# Shaping a minibinder against an HTH crp-type domain-containing protein

The binder covered a largely hydrophobic surface on its target, an HTH crp-type domain-containing protein. Helices and neighbouring loops supplied aliphatic and aromatic side chains, bordered by polar groups. The binder was a 67-residue miniprotein that met this surface with three helices.

Target sequence: MQVTDIEERDANFHKMWLGHVLESLDMIGNQKIRVAMFIMNNVNSDNEFIMTYRIIAEKTGISLQTVSETMKALQESDFIKKIRNGYYRINPDVMFKGGKNKRMEILIRYREGE

Starting binder sequence: QSPLDYALKLFKKAFGASDDILIKIFAAFMKFLAAIDAGDEKKAEKAQKEFDRLVKEAKKEKKEKQQ

Backbone model:
């Protein structure tokens, strides 16, 4: 069966493309958008983003000040919600990975700050 | 519903609508992520090509402004 091999090869290509693209956006000079895209690329299947501001800055090469300003802007717009330091949830109305039943479960958690 | 339209609304609210090409770039990126999550490789490839085209356009616009 060749399906798993095809999916593995395509997944690796897409990871390389995403890494290349995020670096290319640094050349365009909008660091806040680059932070936002890094966050969305690192959201898990429960719409969680689990990382401290310091680690975001380390991984992107973007200043802690810019990371902090970006995270504040995303929270104020309701794009993300902070559960606690280093633990955020992406608004499931913006993006969701999975079926409708799980989406509704995550939406309830999001509205309650969990 | 259109989750992409809502995502772009909140994105503009967070960062301002000062650069239309960057908004389109973000939209293409979100389409790619959604396609990957759905396992739709044709849509993912289409979104990658759109993203690459838009990045080229953005680099050209930046170069023109510096000249």
């Amino acid at each position: 069966m060749q399906v798993t091999d095809i999916e593995e090869r395509d997944a690796n290509f897409h990871k390389m493309w995403l890494g290349h693209v995020l670096e290319s956006l640094d050349m365009i000079g909008n660091q806040k958008i680059r932070v936002a895209m890094f966050i969305m690329n690192n959201v898990n299947s429960d719409n969680e983003f689990i990382m401290t501001y310091r680690i975001i800055a380390e991984k992107t090469g973007i200043s802690l000040q810019t990371v902090s300003e970006t995270m504040k802007a995303l929270q104020e717009s309701d794009f993300i919600k902070k559960i606690r330091n280093g633990y955020y949830r992406i608004n499931p109305d913006v993006m969701f990975k999975g079926g409708k039943n799980k989406r509704m479960e995550i939406l309830i958690r999001y509205r309650e700050g969990e | 519903q259109s989750p992409l339209d809502y995502a772009l609304k909140l994105f503009k609210k967070a960062f301002g609508a000062s650069d239309d090409i960057l908004i389109k770039i973000f939209a293409a990126f979100m389409k790619f992520l959604a396609a990957i999550d759905a396992g739709d490789e044709k849509k993912a490839e289409k979104a990658q090509k759109e993203f690459d085209r838009l990045v080229k356009e953005a680099k050209k616009e930046k170069k023109e402004k510096q000249q």

The binder's first helix lay against target Ile33, Ala73, Leu74, Phe79 and Val94. Its second crossed target Met37, Met40 and Met95 and reached His14 and Trp17. Its third ran from target Trp17 to the loop bearing Met27 and Ile28.

All structures and mutation effects described here were computational predictions, not measurements. Each step mutated the parent sequence, meaning the best design up to that point.

## 1. Leu22Gln and Asp37Gln

Leu22Gln with Asp37Gln left the modelled interface essentially unchanged. In the second helix, Gln22 kept leucine's contacts with target Asn30 and Ile33 and added a hydrogen bond to Asn30. Gln37 stayed beside target Lys97 and also reached Met95. Extra contacts need not bring a net gain, since polar groups give up water to form them. The parent sequence was retained.

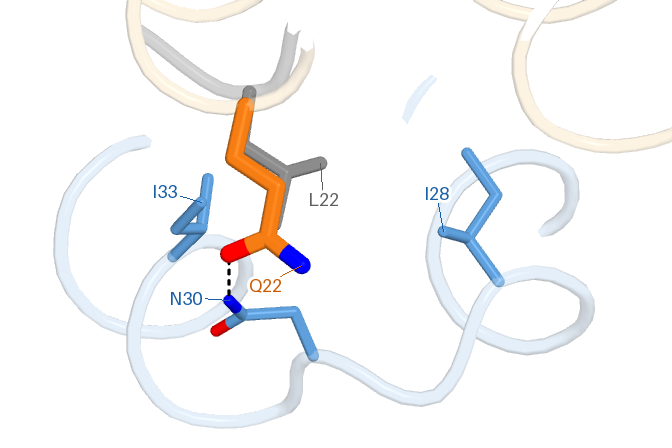
Leu22Gln is shown near target Ile28, Asn30 and Ile33, with the old side chain gray, the new one orange and target residues blue. These views use one predicted model apiece and draw its polar contacts as dashes; the discussion ignores those that don't recur across predictions.

## 2. Phe32Met and Ile36Leu

The modelled interface deteriorated with Phe32Met and Ile36Leu. The second helix's Phe32 had spanned target His14, Trp17 and Leu18, whereas methionine met only Trp17. Leu36 kept target His14 and added Phe13, but binder Asp52 lost its hydrogen bond to target Trp17. A flexible chain may have filled this patch less well than the ring. Neither mutation was kept.

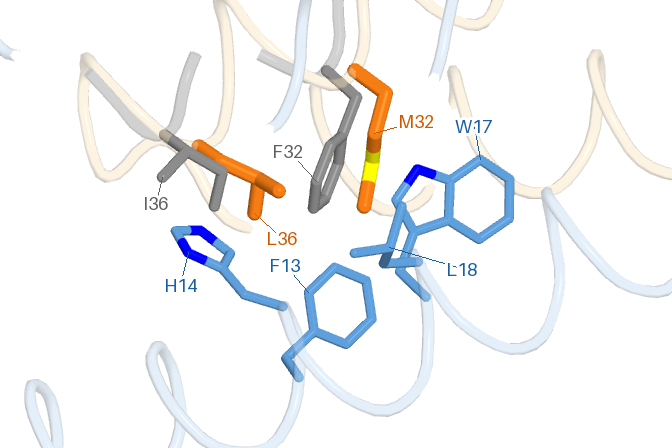
Phe32Met and Ile36Leu are shown with target Phe13, His14, Trp17 and Leu18.

## 3. Met30Arg and Asp37Glu

With Met30Arg and Asp37Glu, the modelled interface deteriorated sharply. In the parent sequence, Met30 nestled against target Met40 and Met95, and Asp37 touched target Lys97. The variant could not be placed reliably and was discarded. Burying arginine's charge among methionines was a plausible cause, although the glutamate could have contributed.

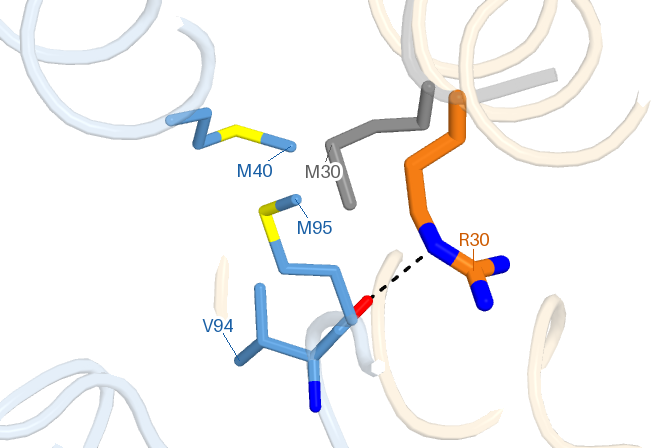
Met30Arg is shown beside target Met40, Val94 and Met95.

## 4. Leu22Met and Phe29Leu

Leu22Met and Phe29Leu brought a large deterioration in the modelled interface. Leu22 had touched target Asn30 and Ile33, while Phe29, midway along the second helix, rested on target Leu18 and Met37. No dependable arrangement emerged for the variant, and it was dropped. Both replacements were hydrophobic, which suggested that size and shape mattered too.

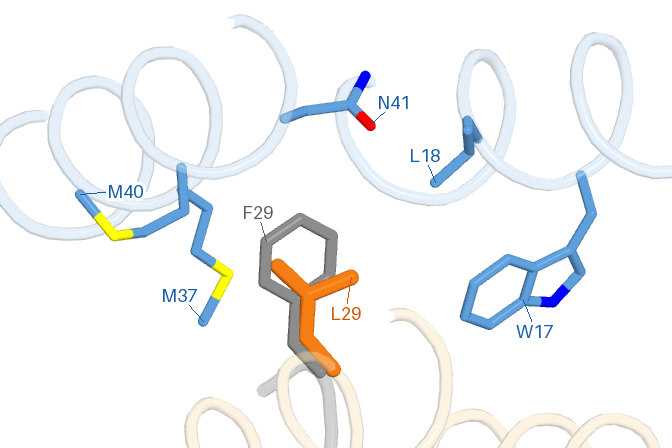
Phe29Leu is shown among target Trp17, Leu18, Met37, Met40 and Asn41.

## 5. Pro3Glu and Leu33Lys

After Pro3Glu and Leu33Lys, the modelled interface deteriorated. Pro3, early in the first helix, had only grazed target Asp93 and Val94; glutamate formed a salt bridge with target Arg103. Leu33, in the second helix, had contacted target Met40 and Met95, but lysine kept only Met95. The cost of a charge on this nonpolar patch may have outweighed the salt bridge. The parent sequence stood.

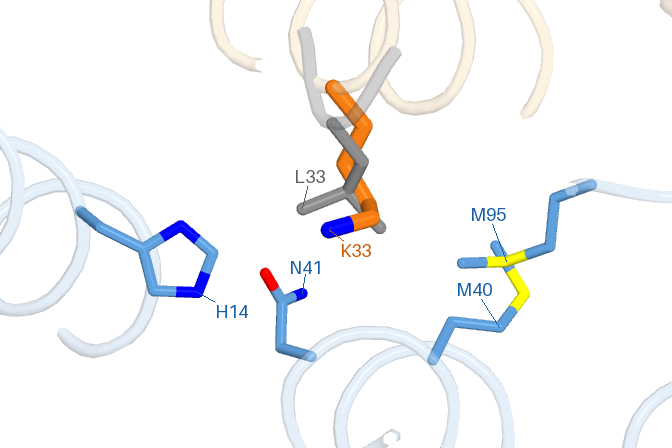
Leu33Lys is shown with target His14, Met40, Asn41 and Met95.

## 6. Ala14Gly and Asp52Gly

The modelled interface deteriorated severely under Ala14Gly and Asp52Gly. Ala14 in the first helix had fitted against target Ala73 and Leu74, and Asp52 in the third had hydrogen-bonded to target Trp17. The variant's placement was too uncertain to read. Glycine removes side-chain contacts and tends to loosen helices, and either effect could have mattered. Both mutations were abandoned.

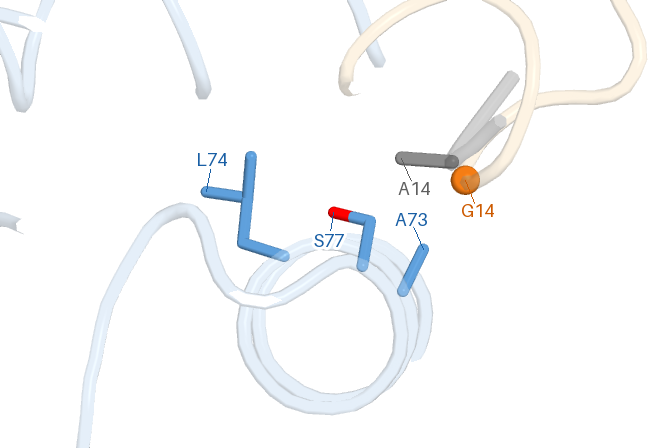
Ala14Gly is shown next to target Ala73, Leu74 and Ser77.

## 7. Phe26Met and Asp52His

Phe26Met combined with Asp52His made the modelled interface deteriorate. Phe26, in the second helix, had bridged target Met37 and Phe79; methionine touched target Ile33, Met37 and Met40 but missed Phe79. Because His52 preserved the hydrogen bond to target Trp17, the lost aromatic contact seemed the likelier explanation. The pair was not carried forward.

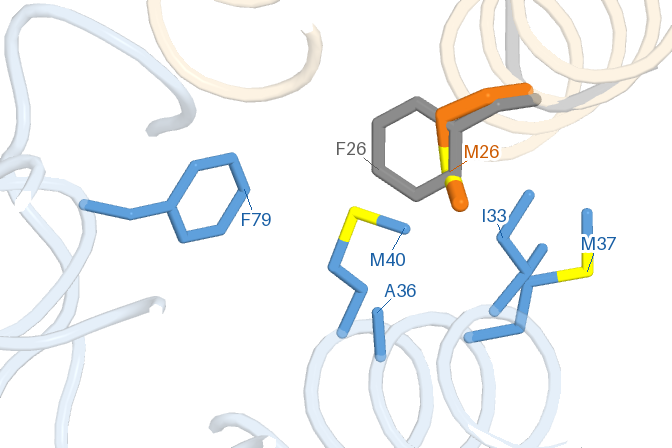
Phe26Met is shown among target Ile33, Ala36, Met37, Met40 and Phe79.

## 8. Lys13Glu and Leu22Glu

Lys13Glu and Leu22Glu caused a steep deterioration of the modelled interface. Lys13 in the first helix had leaned on target Ser77, and Leu22 on target Asn30 and Ile33. The binder became more negative, but without a trustworthy model of the complex, contacts could not explain the result. The parent sequence remained.

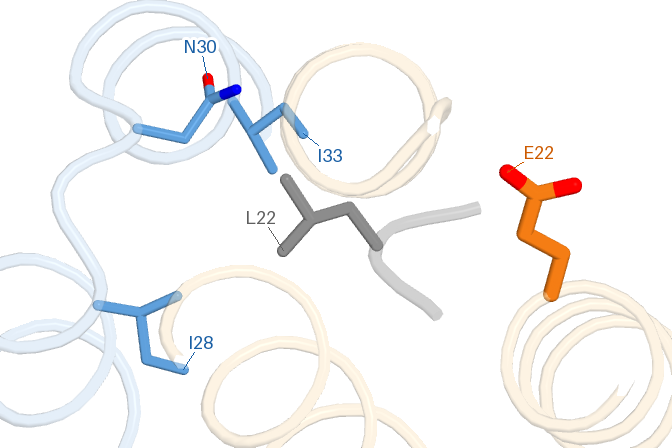
Leu22Glu is shown near target Ile28, Asn30 and Ile33, with the variant superimposed on the parent's pose.

## 9. Gln48Lys and Lys62Ile

With Gln48Lys and Lys62Ile, both in the third helix, the modelled interface deteriorated greatly. Lys48 kept glutamine's contact with target Trp17 and added Phe13. Lys62 had hydrogen-bonded to the backbone of target Met27 and Ile28, which an isoleucine side chain cannot do; Ile62 merely touched Ile28. Binder Asp52 also lost its bond to target Trp17. Loosening at both ends of the helix may have been responsible, and the variant was rejected.

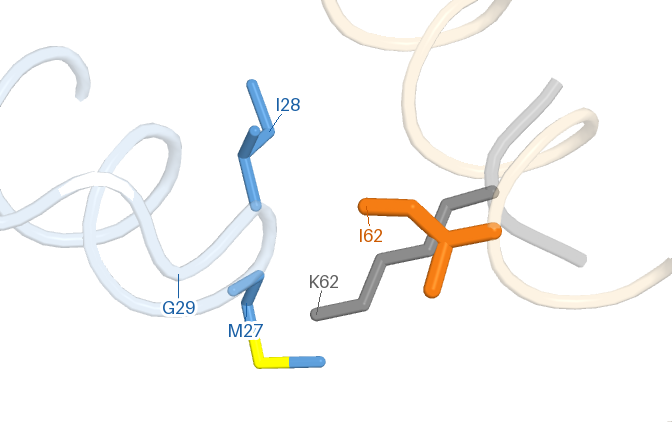
Lys62Ile is shown beside target Met27, Ile28 and Gly29.

## 10. Phe11Leu and Leu22Asp

The modelled interface improved with Phe11Leu and Leu22Asp. In the first helix, Leu11 retained phenylalanine's contact with target Ile33 and added Phe79. Asp22 stayed by target Asn30 while trading Ile33 for Ile28. Despite some losses elsewhere, binder Leu10 gained a backbone hydrogen bond to target Ser77, and binder Phe15 reached target Ile33 and Ala73.

The smaller side chains may have let the first helix settle more closely, though neither mutation was tested alone. The result also showed that an acidic residue could be tolerated at position 22, despite step 8. Both mutations entered the parent sequence.

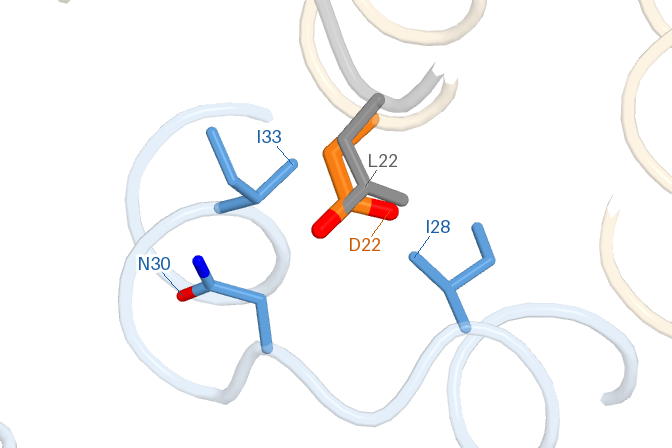
Leu22Asp is shown with target Ile28, Asn30 and Ile33.

## 11. Leu11Lys and Ile36Arg

Leu11Lys and Ile36Arg made the modelled interface deteriorate sharply. Leucine's contacts with target Ile33 and Phe79 vanished, and Lys11 found no consistent partner. Where Ile36 had touched target His14, arginine sat near the similarly charged target Lys97. The backbone bond to target Ser77 disappeared too. Lost hydrophobic contact and charge repulsion probably both counted, and neither mutation survived.

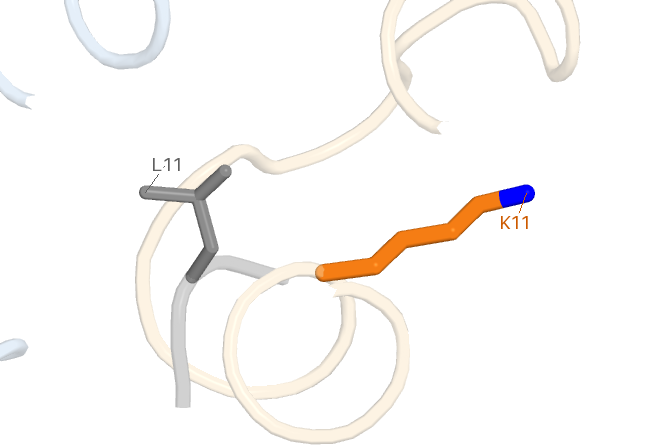
Leu11Lys is shown with the old binder superimposed on the new pose and no target residue near enough to draw.

## 12. Leu10Phe and Asp52Glu

Following Leu10Phe and Asp52Glu, the modelled interface deteriorated. Phe10 kept target Phe79 and added Ala36, Thr70, Ala73 and Leu74, but lost the backbone bond to Ser77. Glu52 gave up the hydrogen bond to target Trp17 and only brushed His20. The bulkier ring may have displaced its neighbours, since binder Ala7 and Phe15 also lost contacts. The parent sequence was kept.

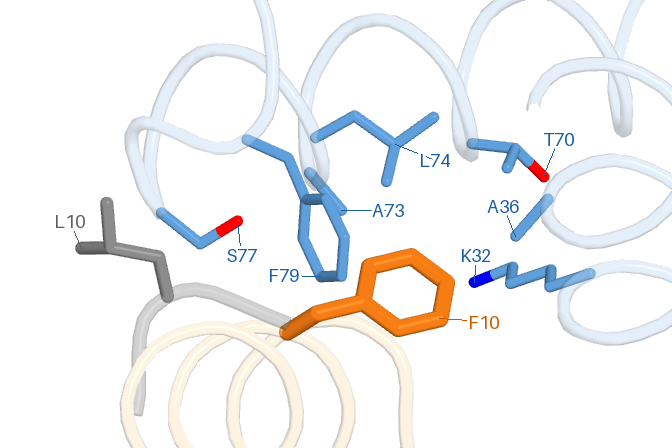
Leu10Phe is shown among target Lys32, Ala36, Thr70, Ala73, Leu74, Ser77 and Phe79.

## 13. Phe29Val and Asp37Gln

Phe29Val with Asp37Gln produced a large deterioration in the modelled interface. In this parent, Phe29 touched target Trp17, Leu18, Val21, Met37 and Asn41; valine reached only Val21 and Met37. Gln37 remained against target Lys97 and gained hydrogen bonds to the backbone of Phe96 and Lys97. As glutamine had been tolerated in step 1, suspicion fell on the missing ring, in agreement with step 4. The variant was set aside.

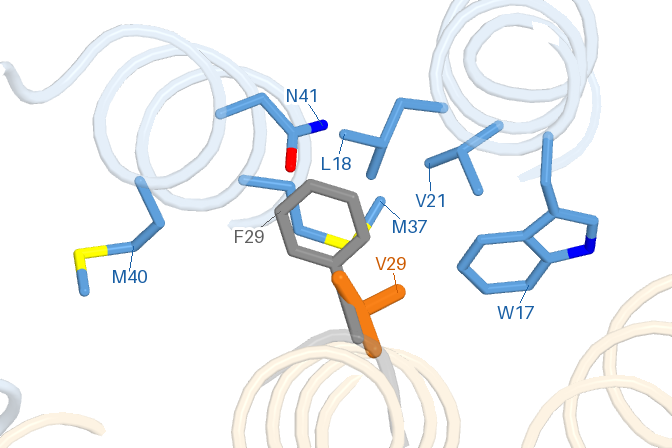
Phe29Val is shown with target Trp17, Leu18, Val21, Met37, Met40 and Asn41.

## 14. Phe32Gln and Gln48Lys

With Phe32Gln and Gln48Lys, the modelled interface improved. Gln32 surrendered the ring's close contacts with target His14, Trp17 and Leu18, only skimming Trp17, His20 and Val21. Gln48 had touched target Phe13 and Trp17 and hydrogen-bonded to His14; lysine instead lay against Trp17 and His20.

Binder Ile36, Ala44 and Glu45 now met target Trp17, and binder Glu41 no longer sat near the like-charged target Asp10. Rearrangement around the tryptophan may have repaid the lost ring. Gln48Lys had fared differently in step 9, so its accompanying mutation or the background evidently mattered. Both mutations joined the parent sequence.

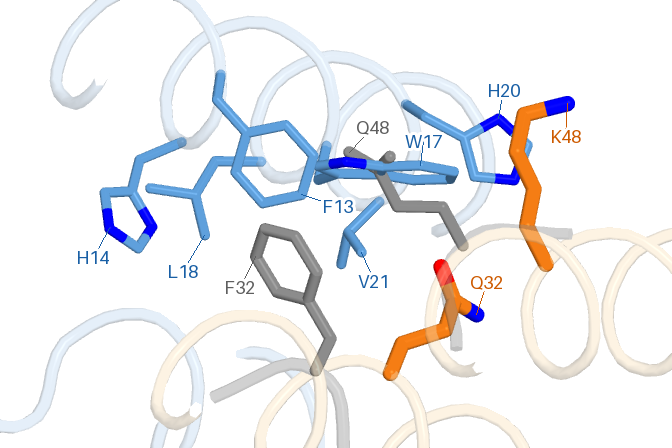
Gln48Lys and Phe32Gln are shown with target Phe13, His14, Trp17, Leu18, His20 and Val21.

## 15. Ala7Ser and Val55Tyr

The modelled interface deteriorated steeply with Ala7Ser and Val55Tyr. Ser7, in the first helix, kept alanine's contact with target Val94. Tyr55, in the third, kept valine's contact with target Met27 and added Ser24. These modest changes did not explain so large a decline. Neither mutation was retained.

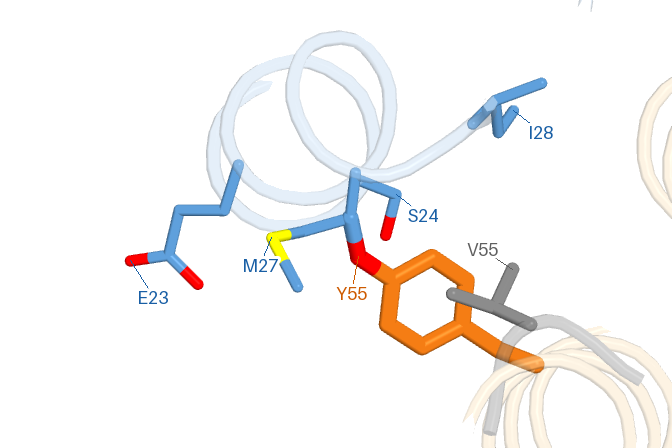
Val55Tyr is shown near target Glu23, Ser24, Met27 and Ile28.

## 16. Asp37Asn and Lys59Ile

Asp37Asn and Lys59Ile improved the modelled interface. Asn37 rested against target Lys97 as aspartate had, while Ile59 in the third helix made only glancing contact with target Met27, which lysine had met more fully. Each mutation removed a charge at the rim, but the contacts offered no clear reason for the gain. Both were carried forward.

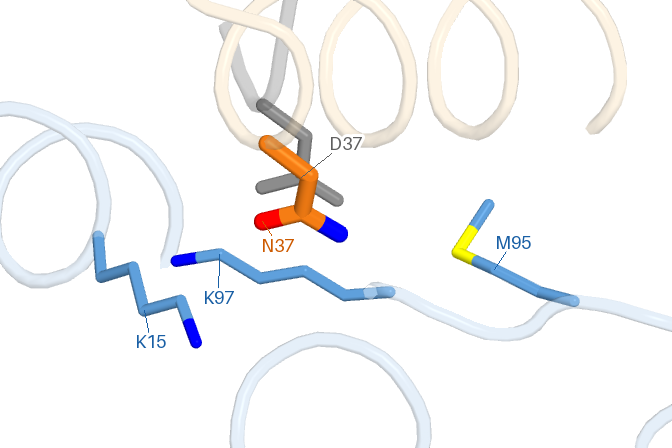
Asp37Asn is shown beside target Lys15, Met95 and Lys97.

## The resulting design

The best design overall came from step 16: QSPLDYALKLLKKAFGASDDIDIKIFAAFMKQLAAINAGDEKKAEKAKKEFDRLVKEAIKEKKEKQQ

It carried Phe11Leu, Leu22Asp, Phe32Gln, Asp37Asn, Gln48Lys and Lys59Ile. Its modelled interface was greatly improved over the start and was predicted with confidence.

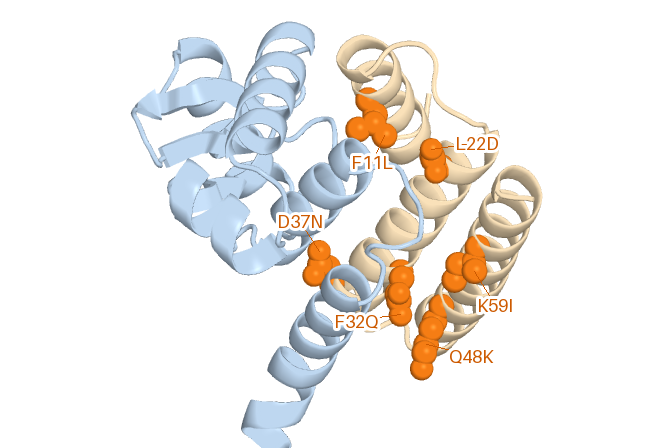
The whole final complex is shown with the target pale blue, the binder pale orange and side chains that differ from the start as orange spheres.

## What the predictions favored for this target

The predictions favored a hydrophobic second helix, with aromatic Phe26 and Phe29 over target Met37 and its neighbours, and nonpolar Met30 and Leu33 against target Met40 and Met95. On the first helix, they favored leucines at positions 10 and 11 beside target Phe79, with small Ala14 and the never-mutated Phe15 against target Ala73 and Leu74. Branched aliphatic residues remained at binder positions 36 and 55.

Polar side chains suited the margins: Asp22 hydrogen-bonded to target Asn30, Gln32 lay by target Trp17 when paired with binder Lys48, and Asn37 met target Lys97.

Because mutations came in pairs, the cautions were inferences. The predictions disfavored variants that put charges at binder positions 11, 30, 33 or 36, removed the rings at 26 or 29, added aromatic bulk at 10 or 55, or placed glycines in the helices.